An exposed β-strand beside a greasy patch poses two chemical problems at once: backbone groups need precisely placed hydrogen-bond partners, while nonpolar side chains need cover from water. This site on acetolactate synthase from Metallibacterium has both, with a leucine-bearing helix next to the strand. The binder is a 124-residue nanobody. All structures and binding effects here are computed predictions, not laboratory measurements.

Target sequence: MIQRLHVTLLDVEGALQRLLGTAERRGFHVLQLHAEVGAGAVCTVALTLEGARDAELLRRQLERLHEVREVSLAPE

Starting nanobody: QVQLQESGGGLVQAGGSLRLSCTTSGRTSSIQVMSWFRQAPGEEREFVGAIFLRFGFAYYADSVKGRFTISRDNAKNTFYLQMNSLKTEDTAVYYCAAGVSFEISISASAYDYWGQGTQVTVSS

This is the structural model for those sequences.
Amino acid sequence: MIQRLHVTLLDVEGALQRLLGTAERRGFHVLQLHAEVGAGAVCTVALTLEGARDAELLRRQLERLHEVREVSLAPE
Amino acid sequence: QVQLQESGGGLVQAGGSLRLSCTTSGRTSSIQVMSWFRQAPGEEREFVGAIFLRFGFAYYADSVKGRFTISRDNAKNTFYLQMNSLKTEDTAVYYCAAGVSFEISISASAYDYWGQGTQVTVSS
């Protein structure tokens, strides 16, 4: 099942690894990752994931990461 | 406008190690992502791994995670694929590819420039 997440995070080294490591530990595989670096250390990441687990639970877990400002599930 | 050339392929025994190089030239300042793909006979190209150049973040296919490492030598415009604990299933032609978008994807169509490939053969 394909899920799309949009994440806004601070431009901190290692933030992407923690974000993707969390997703993989929860049974999601990354199909595509698009990143944009905005003004003032803000980075926007769009993830396309494949997995059978509850994406809302993943979204809530990602929101708790120190570097993460926002996480949303995007429609198709 | 961007040229990629792989080198370092060859014959290696299972359990061994090999390091591939990808040298970039031309308008390299436009490159945002470097990736490695491989293709075994009769198969489609398979994603191996990729790195965002700006962030230094690398992502790997599950089949090679923990065994392969992508690295960069900034002084030489050269990217490496260090392959350890090689298996016969790793036998393939290995390609480096470059993308101008900030995108890592397992799809080969996401990448704009390609090398010609280097053969890696892992014998038992």

Numbering is sequential along each chain, not by an antibody scheme. Initially, the binder's CDR3 loop pairs with the target strand from Leu31 to Ala35, while aromatic residues in CDR2 cover the neighbouring patch. Each candidate is built on the running best, beginning with this design.

## Positions 55 and 105

The binder's Phe55 rests on target Leu16 and Val37, and its Ser105 on target Gln32. What happens on changing phenylalanine 55 to tyrosine and serine 105 to glycine?

Result: The candidate is a far poorer predicted binder, with no reliable placement on the target. A hydroxyl among nonpolar groups or a looser backbone could be responsible, but the two cannot be separated.

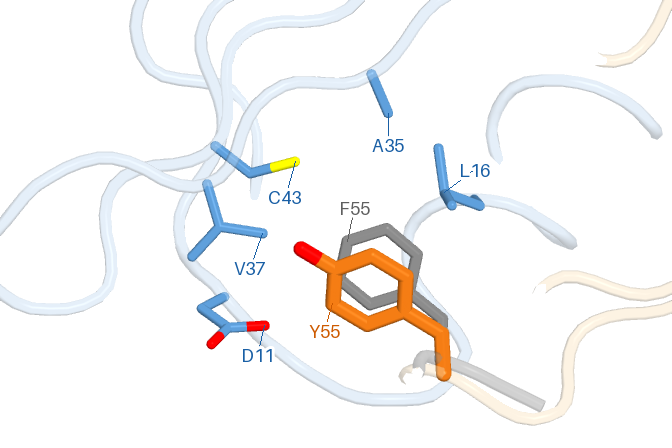
Phenylalanine 55 to tyrosine, overlaid on the earlier pose, with the old side chain gray, the new one orange and target residues including Leu16 and Val37 blue. In every panel, a dashed line is a polar contact in that particular model; only those that persist from model to model count as bonds in the text.

## Position 105

What about changing only the binder's serine 105 to aspartate, where it lies against target Gln32?

Result: This makes a poorer predicted binder, and its position is uncertain. A charge so near the paired strands may be costly to shield from water.

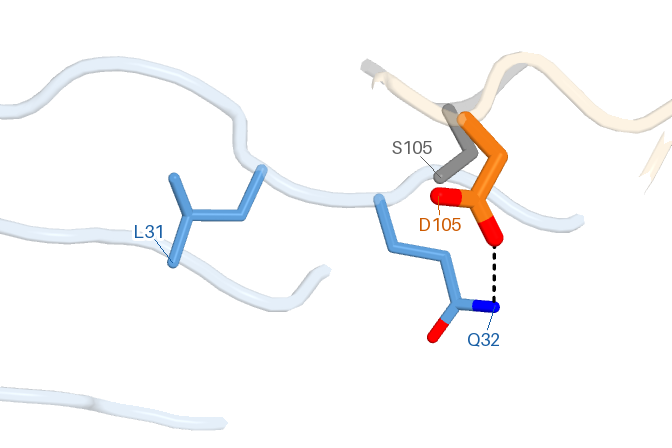
Serine 105 to aspartate, with target Leu31 and Gln32.

## Positions 57 and 104

Binder Phe57 covers Leu16, Gln17 and Leu20 on the target helix, while binder Ile104 pairs its backbone with target Leu33. How does the design respond to changing phenylalanine 57 to tyrosine and isoleucine 104 to glutamine?

Result: It becomes a much poorer predicted binder, without a dependable pose. Both changes add polarity near nonpolar target residues, and either might explain the loss.

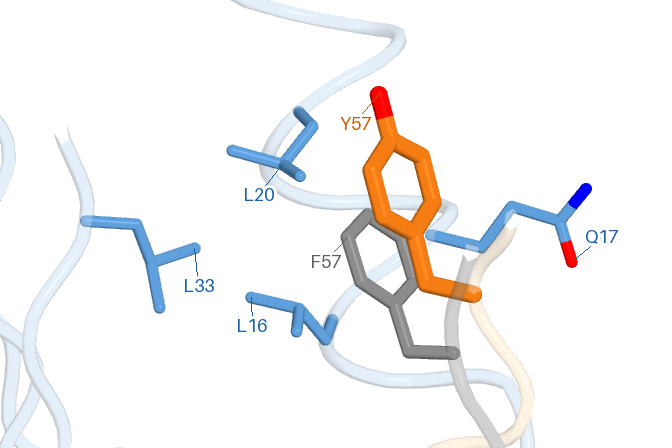
Phenylalanine 57 to tyrosine, with target Leu16, Gln17, Leu20 and Leu33.

## Positions 104 and 106

The binder's Ile104 and Ile106 form backbone hydrogen bonds with target Leu33 and Leu31 respectively, and Ile106 also leans on Leu31. What follows from changing isoleucine 104 to arginine and isoleucine 106 to leucine?

Result: A far poorer predicted binder emerges, with no trustworthy contacts to inspect. Arginine is the likelier cause, since it puts a charge in place of a hydrocarbon, though this pair cannot establish that.

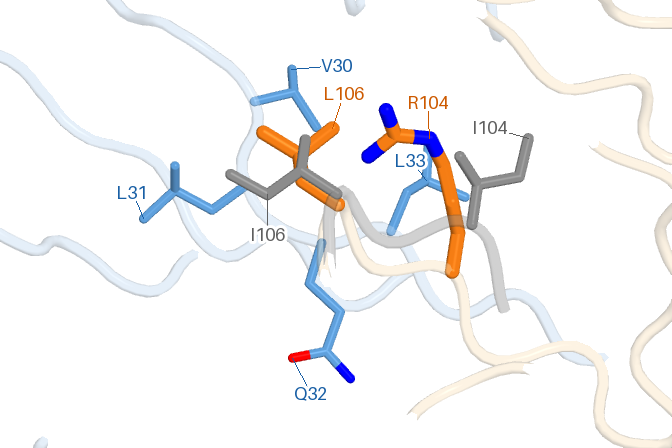
Isoleucine 104 to arginine and isoleucine 106 to leucine, overlaid on the earlier pose beside target Val30 through Leu33.

## Positions 52 and 55

Binder Phe52 lies on target Leu33 and Ala35, and binder Phe55 on target Leu16 and Val37. What comes of changing phenylalanine 52 to arginine and phenylalanine 55 to isoleucine?

Result: The pair gives a much poorer predicted binder that cannot be placed with confidence. Removing two rings and adding a charge probably spoils the cover over the nonpolar patch.

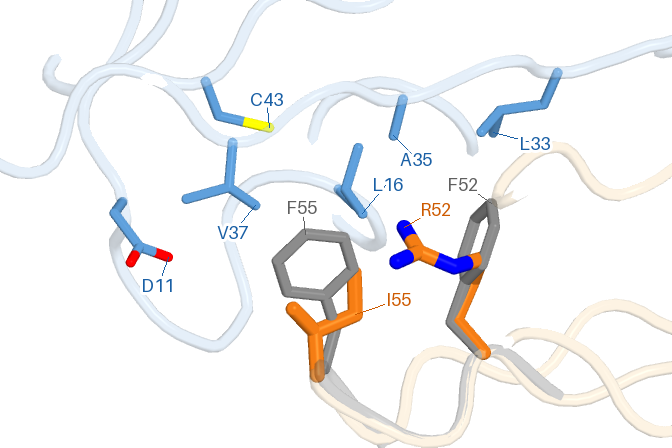
Phenylalanine 52 to arginine and phenylalanine 55 to isoleucine, overlaid on the earlier pose near target Leu16, Leu33, Ala35 and Val37.

## Position 52

Changing the binder's phenylalanine 52 to tyrosine adds a hydroxyl to the ring over target Leu33 and Ala35. What does that do?

Result: Predicted binding is about the same, and the starting design remains the running best. Tyr52 keeps the packing and hydrogen-bonds to the backbone of both residues. Meanwhile, binder Phe102 gains contact with target Glu36 but loses its hydrogen bond to target His34. The new bonds may only repay the cost of taking the hydroxyl out of water.

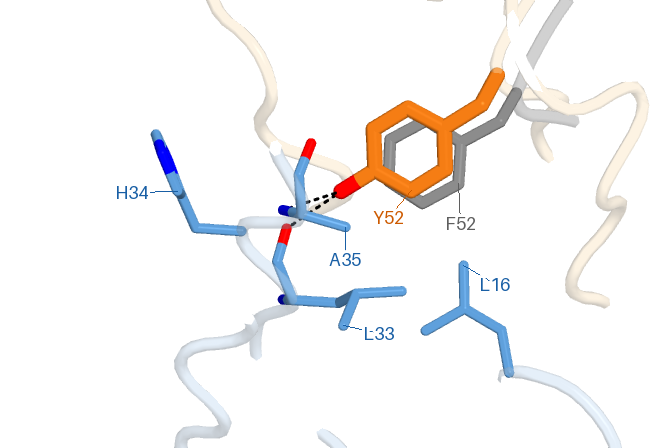
Phenylalanine 52 to tyrosine, with target Leu16, Leu33, His34 and Ala35.

## Position 102

Binder Phe102 sits against target Ala35 and makes backbone hydrogen bonds to target His34 and Ala35. How does changing phenylalanine 102 to asparagine turn out?

Result: This candidate is a better predicted binder and becomes the running best. Asn102 keeps both hydrogen bonds and gives up the packing on Ala35. The contacts alone do not explain the gain, though the strands may pair more comfortably without a bulky ring.

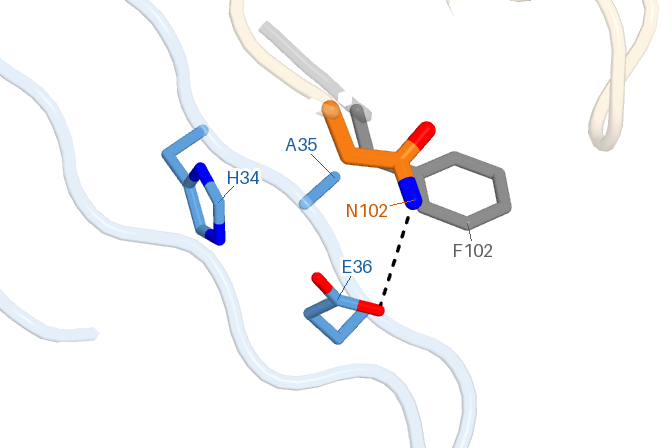
Phenylalanine 102 to asparagine, with target His34, Ala35 and Glu36.

## Position 52 again

The binder's Phe52 still covers target Leu33 and Ala35. What is the effect of changing phenylalanine 52 to valine?

Result: Valine makes a poorer predicted binder. It has no lasting contact with the target, and binder Tyr59 comes off target Leu20. Polar contacts appear elsewhere, including a salt bridge from binder Arg54 to target Asp11, but apparently do not compensate. Valine is probably too short to reach the strand.

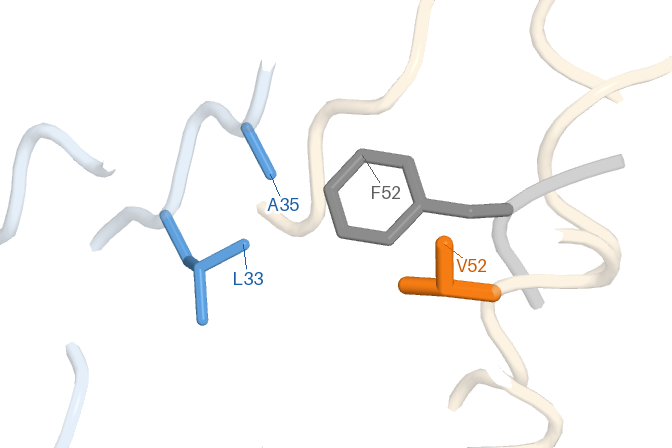
Phenylalanine 52 to valine, with target Leu33 and Ala35.

## Position 104

Binder Ile104 holds target Leu33 backbone to backbone. What happens when the only change is isoleucine 104 to histidine?

Result: The design is a far poorer predicted binder and has no reliable pose. A backbone contact does not explain such sensitivity. Isoleucine favors extended strands, so it may shape the loop or support it through nonpolar packing.

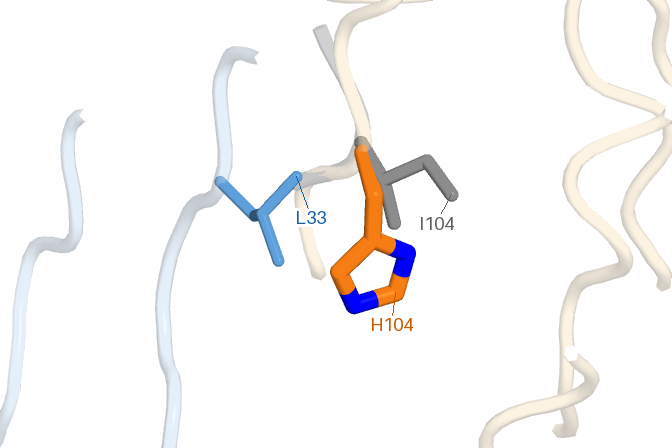
Isoleucine 104 to histidine, with target Leu33.

## Position 58

The binder's Ala58 just grazes target Gln17. Does changing alanine 58 to aspartate make a difference?

Result: It is neither a better nor a poorer predicted binder, so alanine stays. Asp58 also only brushes Gln17, presumably leaving its charge in water.

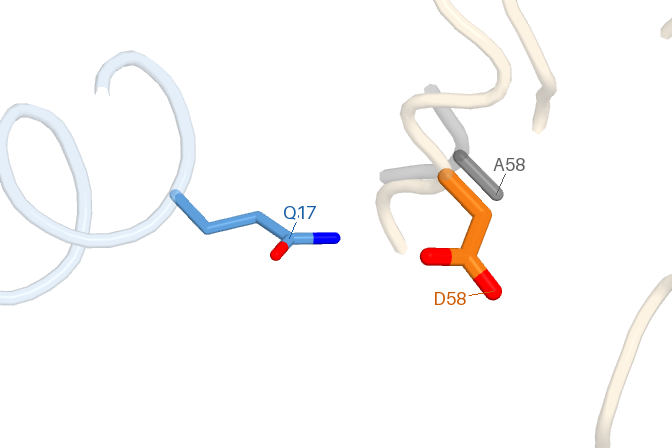
Alanine 58 to aspartate, with target Gln17.

## Positions 32 and 55

The binder's own Gln32, in CDR1, has no consistent target contact, while its Phe55 now lies against target Ala35, Glu36 and Val37. What about changing glutamine 32 to lysine and phenylalanine 55 to leucine?

Result: Together they yield a better predicted binder, and both join Asn102 in the running best. Lys32 finds no steady partner, and Leu55 only skims target Asp11, Leu16, Ala35 and Val37. A smaller side chain might fit more easily, or lysine might act indirectly, but neither can take the credit alone.

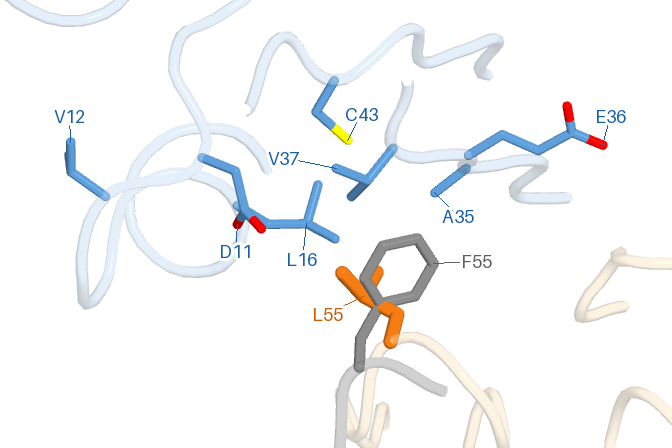
Phenylalanine 55 to leucine, with target residues including Asp11, Leu16, Ala35 and Val37.

## Positions 52 and 58

In the running best, Phe52 spans target Leu33, His34 and Ala35, and binder Ala58 makes no regular contact. How does the design fare on changing phenylalanine 52 to serine and alanine 58 to leucine?

Result: It is a much poorer predicted binder, with no convincing placement. Losing the ring is the likely cause, given the valine candidate, although Leu58 may contribute.

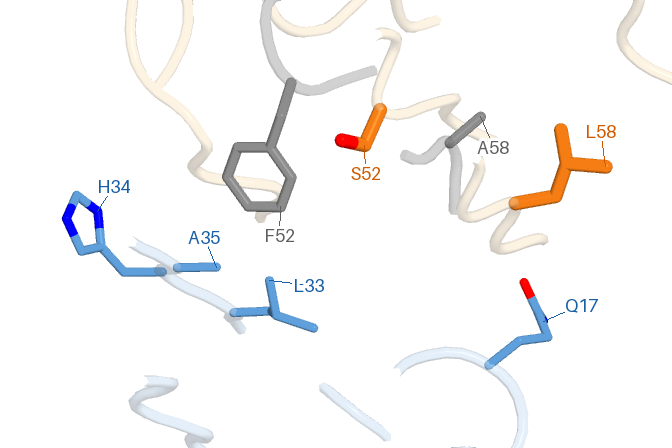
Phenylalanine 52 to serine and alanine 58 to leucine, with target Gln17, Leu33, His34 and Ala35.

## Position 33

Binder Val33, in CDR1, has no stable contact with the target. What does changing valine 33 to isoleucine bring?

Result: Predicted binding is essentially unchanged, and the change is not kept. Ile33 also stays clear of the target. Hydrogen bonds from binder Glu103 to target Gln32 and from binder Ser105 to target Leu31 disappear, suggesting that neither is crucial.

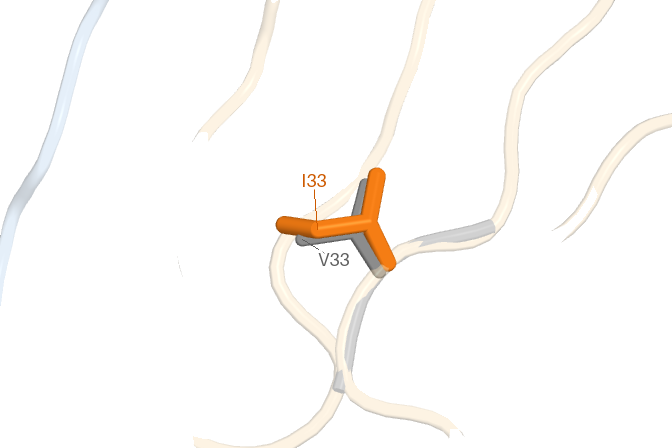
Valine 33 to isoleucine, with no target residue near enough to show.

## Position 106

Binder Ile106 meets target Leu31 through both packing and a backbone hydrogen bond. How does changing isoleucine 106 to leucine work on its own?

Result: The candidate is a comparable predicted binder, so the running best stands. Leu106 preserves both contacts and reaches target His29, while binder Ser105 loses its bond to Leu31. This tolerance points to Arg104 as the trouble in the earlier pair.

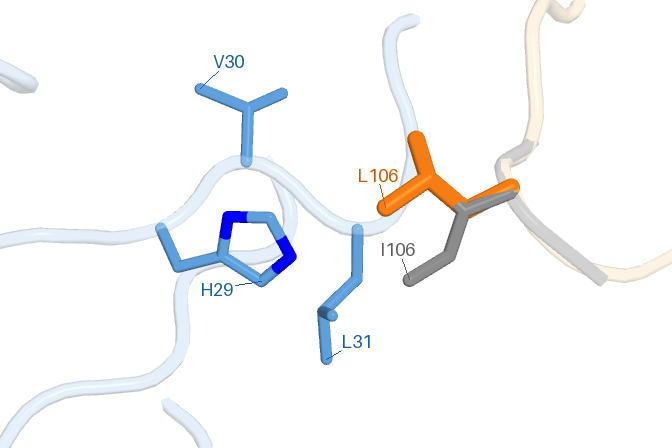
Isoleucine 106 to leucine, with target His29, Val30 and Leu31.

## Positions 103 and 106

Binder Glu103 touches and hydrogen-bonds to target Gln32, and binder Ile106 holds target Leu31. What follows from changing glutamate 103 to arginine and isoleucine 106 to valine?

Result: Predicted binding stays level, and neither change is carried forward. Arg103 lies against target Gln32 and His34 without the hydrogen bond, Val106 keeps both Leu31 contacts, and binder Ser105 settles against target Gln32. The sign of the charge at 103 seems to matter little.

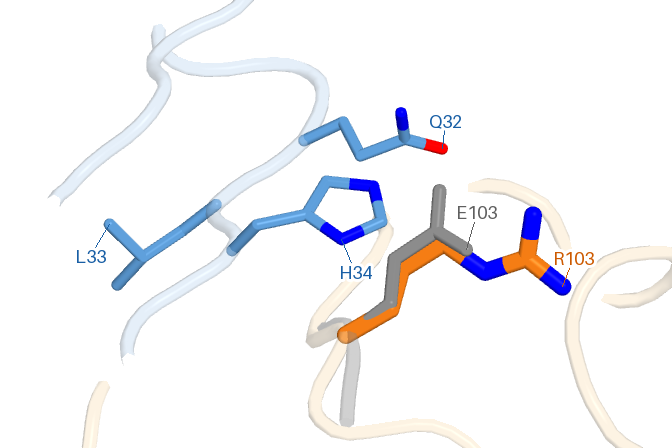
Glutamate 103 to arginine, with target Gln32, Leu33 and His34.

## Position 102 again

Binder Asn102 now makes a backbone hydrogen bond to target His34 and rests on target Glu36. What happens on changing asparagine 102 to leucine?

Result: Leucine gives about as good a predicted binder, and asparagine stays. The contacts are the same, suggesting that the earlier gain owes more to removing phenylalanine than to adding polarity.

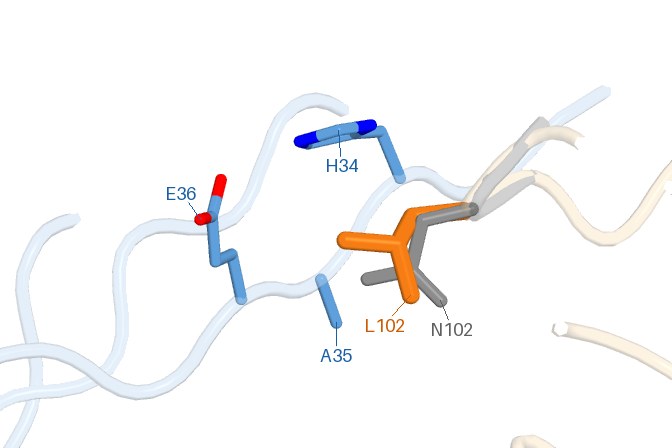
Asparagine 102 to leucine, with target His34, Ala35 and Glu36.

## What the predictions favor

The overall best carries glutamine 32 to lysine, phenylalanine 55 to leucine and phenylalanine 102 to asparagine. It is a far better predicted binder than the start, although its interface is modelled with only moderate confidence.

Final nanobody: QVQLQESGGGLVQAGGSLRLSCTTSGRTSSIKVMSWFRQAPGEEREFVGAIFLRLGFAYYADSVKGRFTISRDNAKNTFYLQMNSLKTEDTAVYYCAAGVSNEISISASAYDYWGQGTQVTVSS

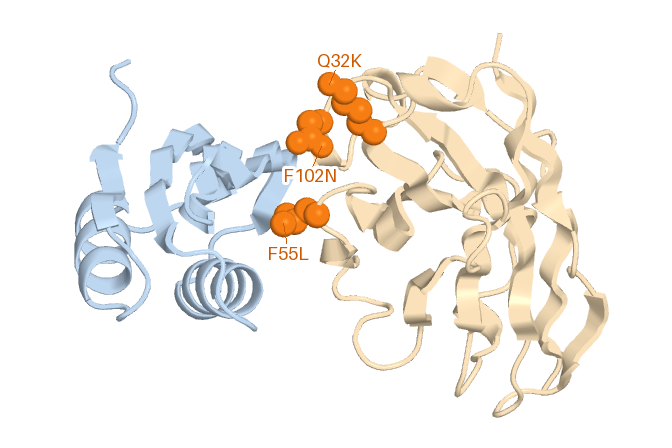
The whole final complex, with the target pale blue, the binder pale orange and the changed side chains as orange spheres.

The predictions favor a binder whose CDR3 backbone, at positions 102 to 106, hydrogen-bonds along target Leu31 to His34. Within that loop they favor isoleucine at 104, and asparagine or leucine over phenylalanine at 102. Position 106 accepts isoleucine, leucine or valine, and 103 appears to accept either charge.

In CDR2, they favor an aromatic ring at 52 over target Leu33 and Ala35. Leucine suits 55, at least alongside binder Lys32. The binder's Phe57 and Tyr59 cover the target helix, and its Tyr59 and Lys65 engage target Glu24, though none of these three is tested alone.

The changes to avoid, by these predictions, are a small side chain at binder position 52, aspartate at 105 and histidine at 104. Paired changes also cast doubt on arginine at 52, other polar residues at 104, glycine at 105 and tyrosine at 55 or 57.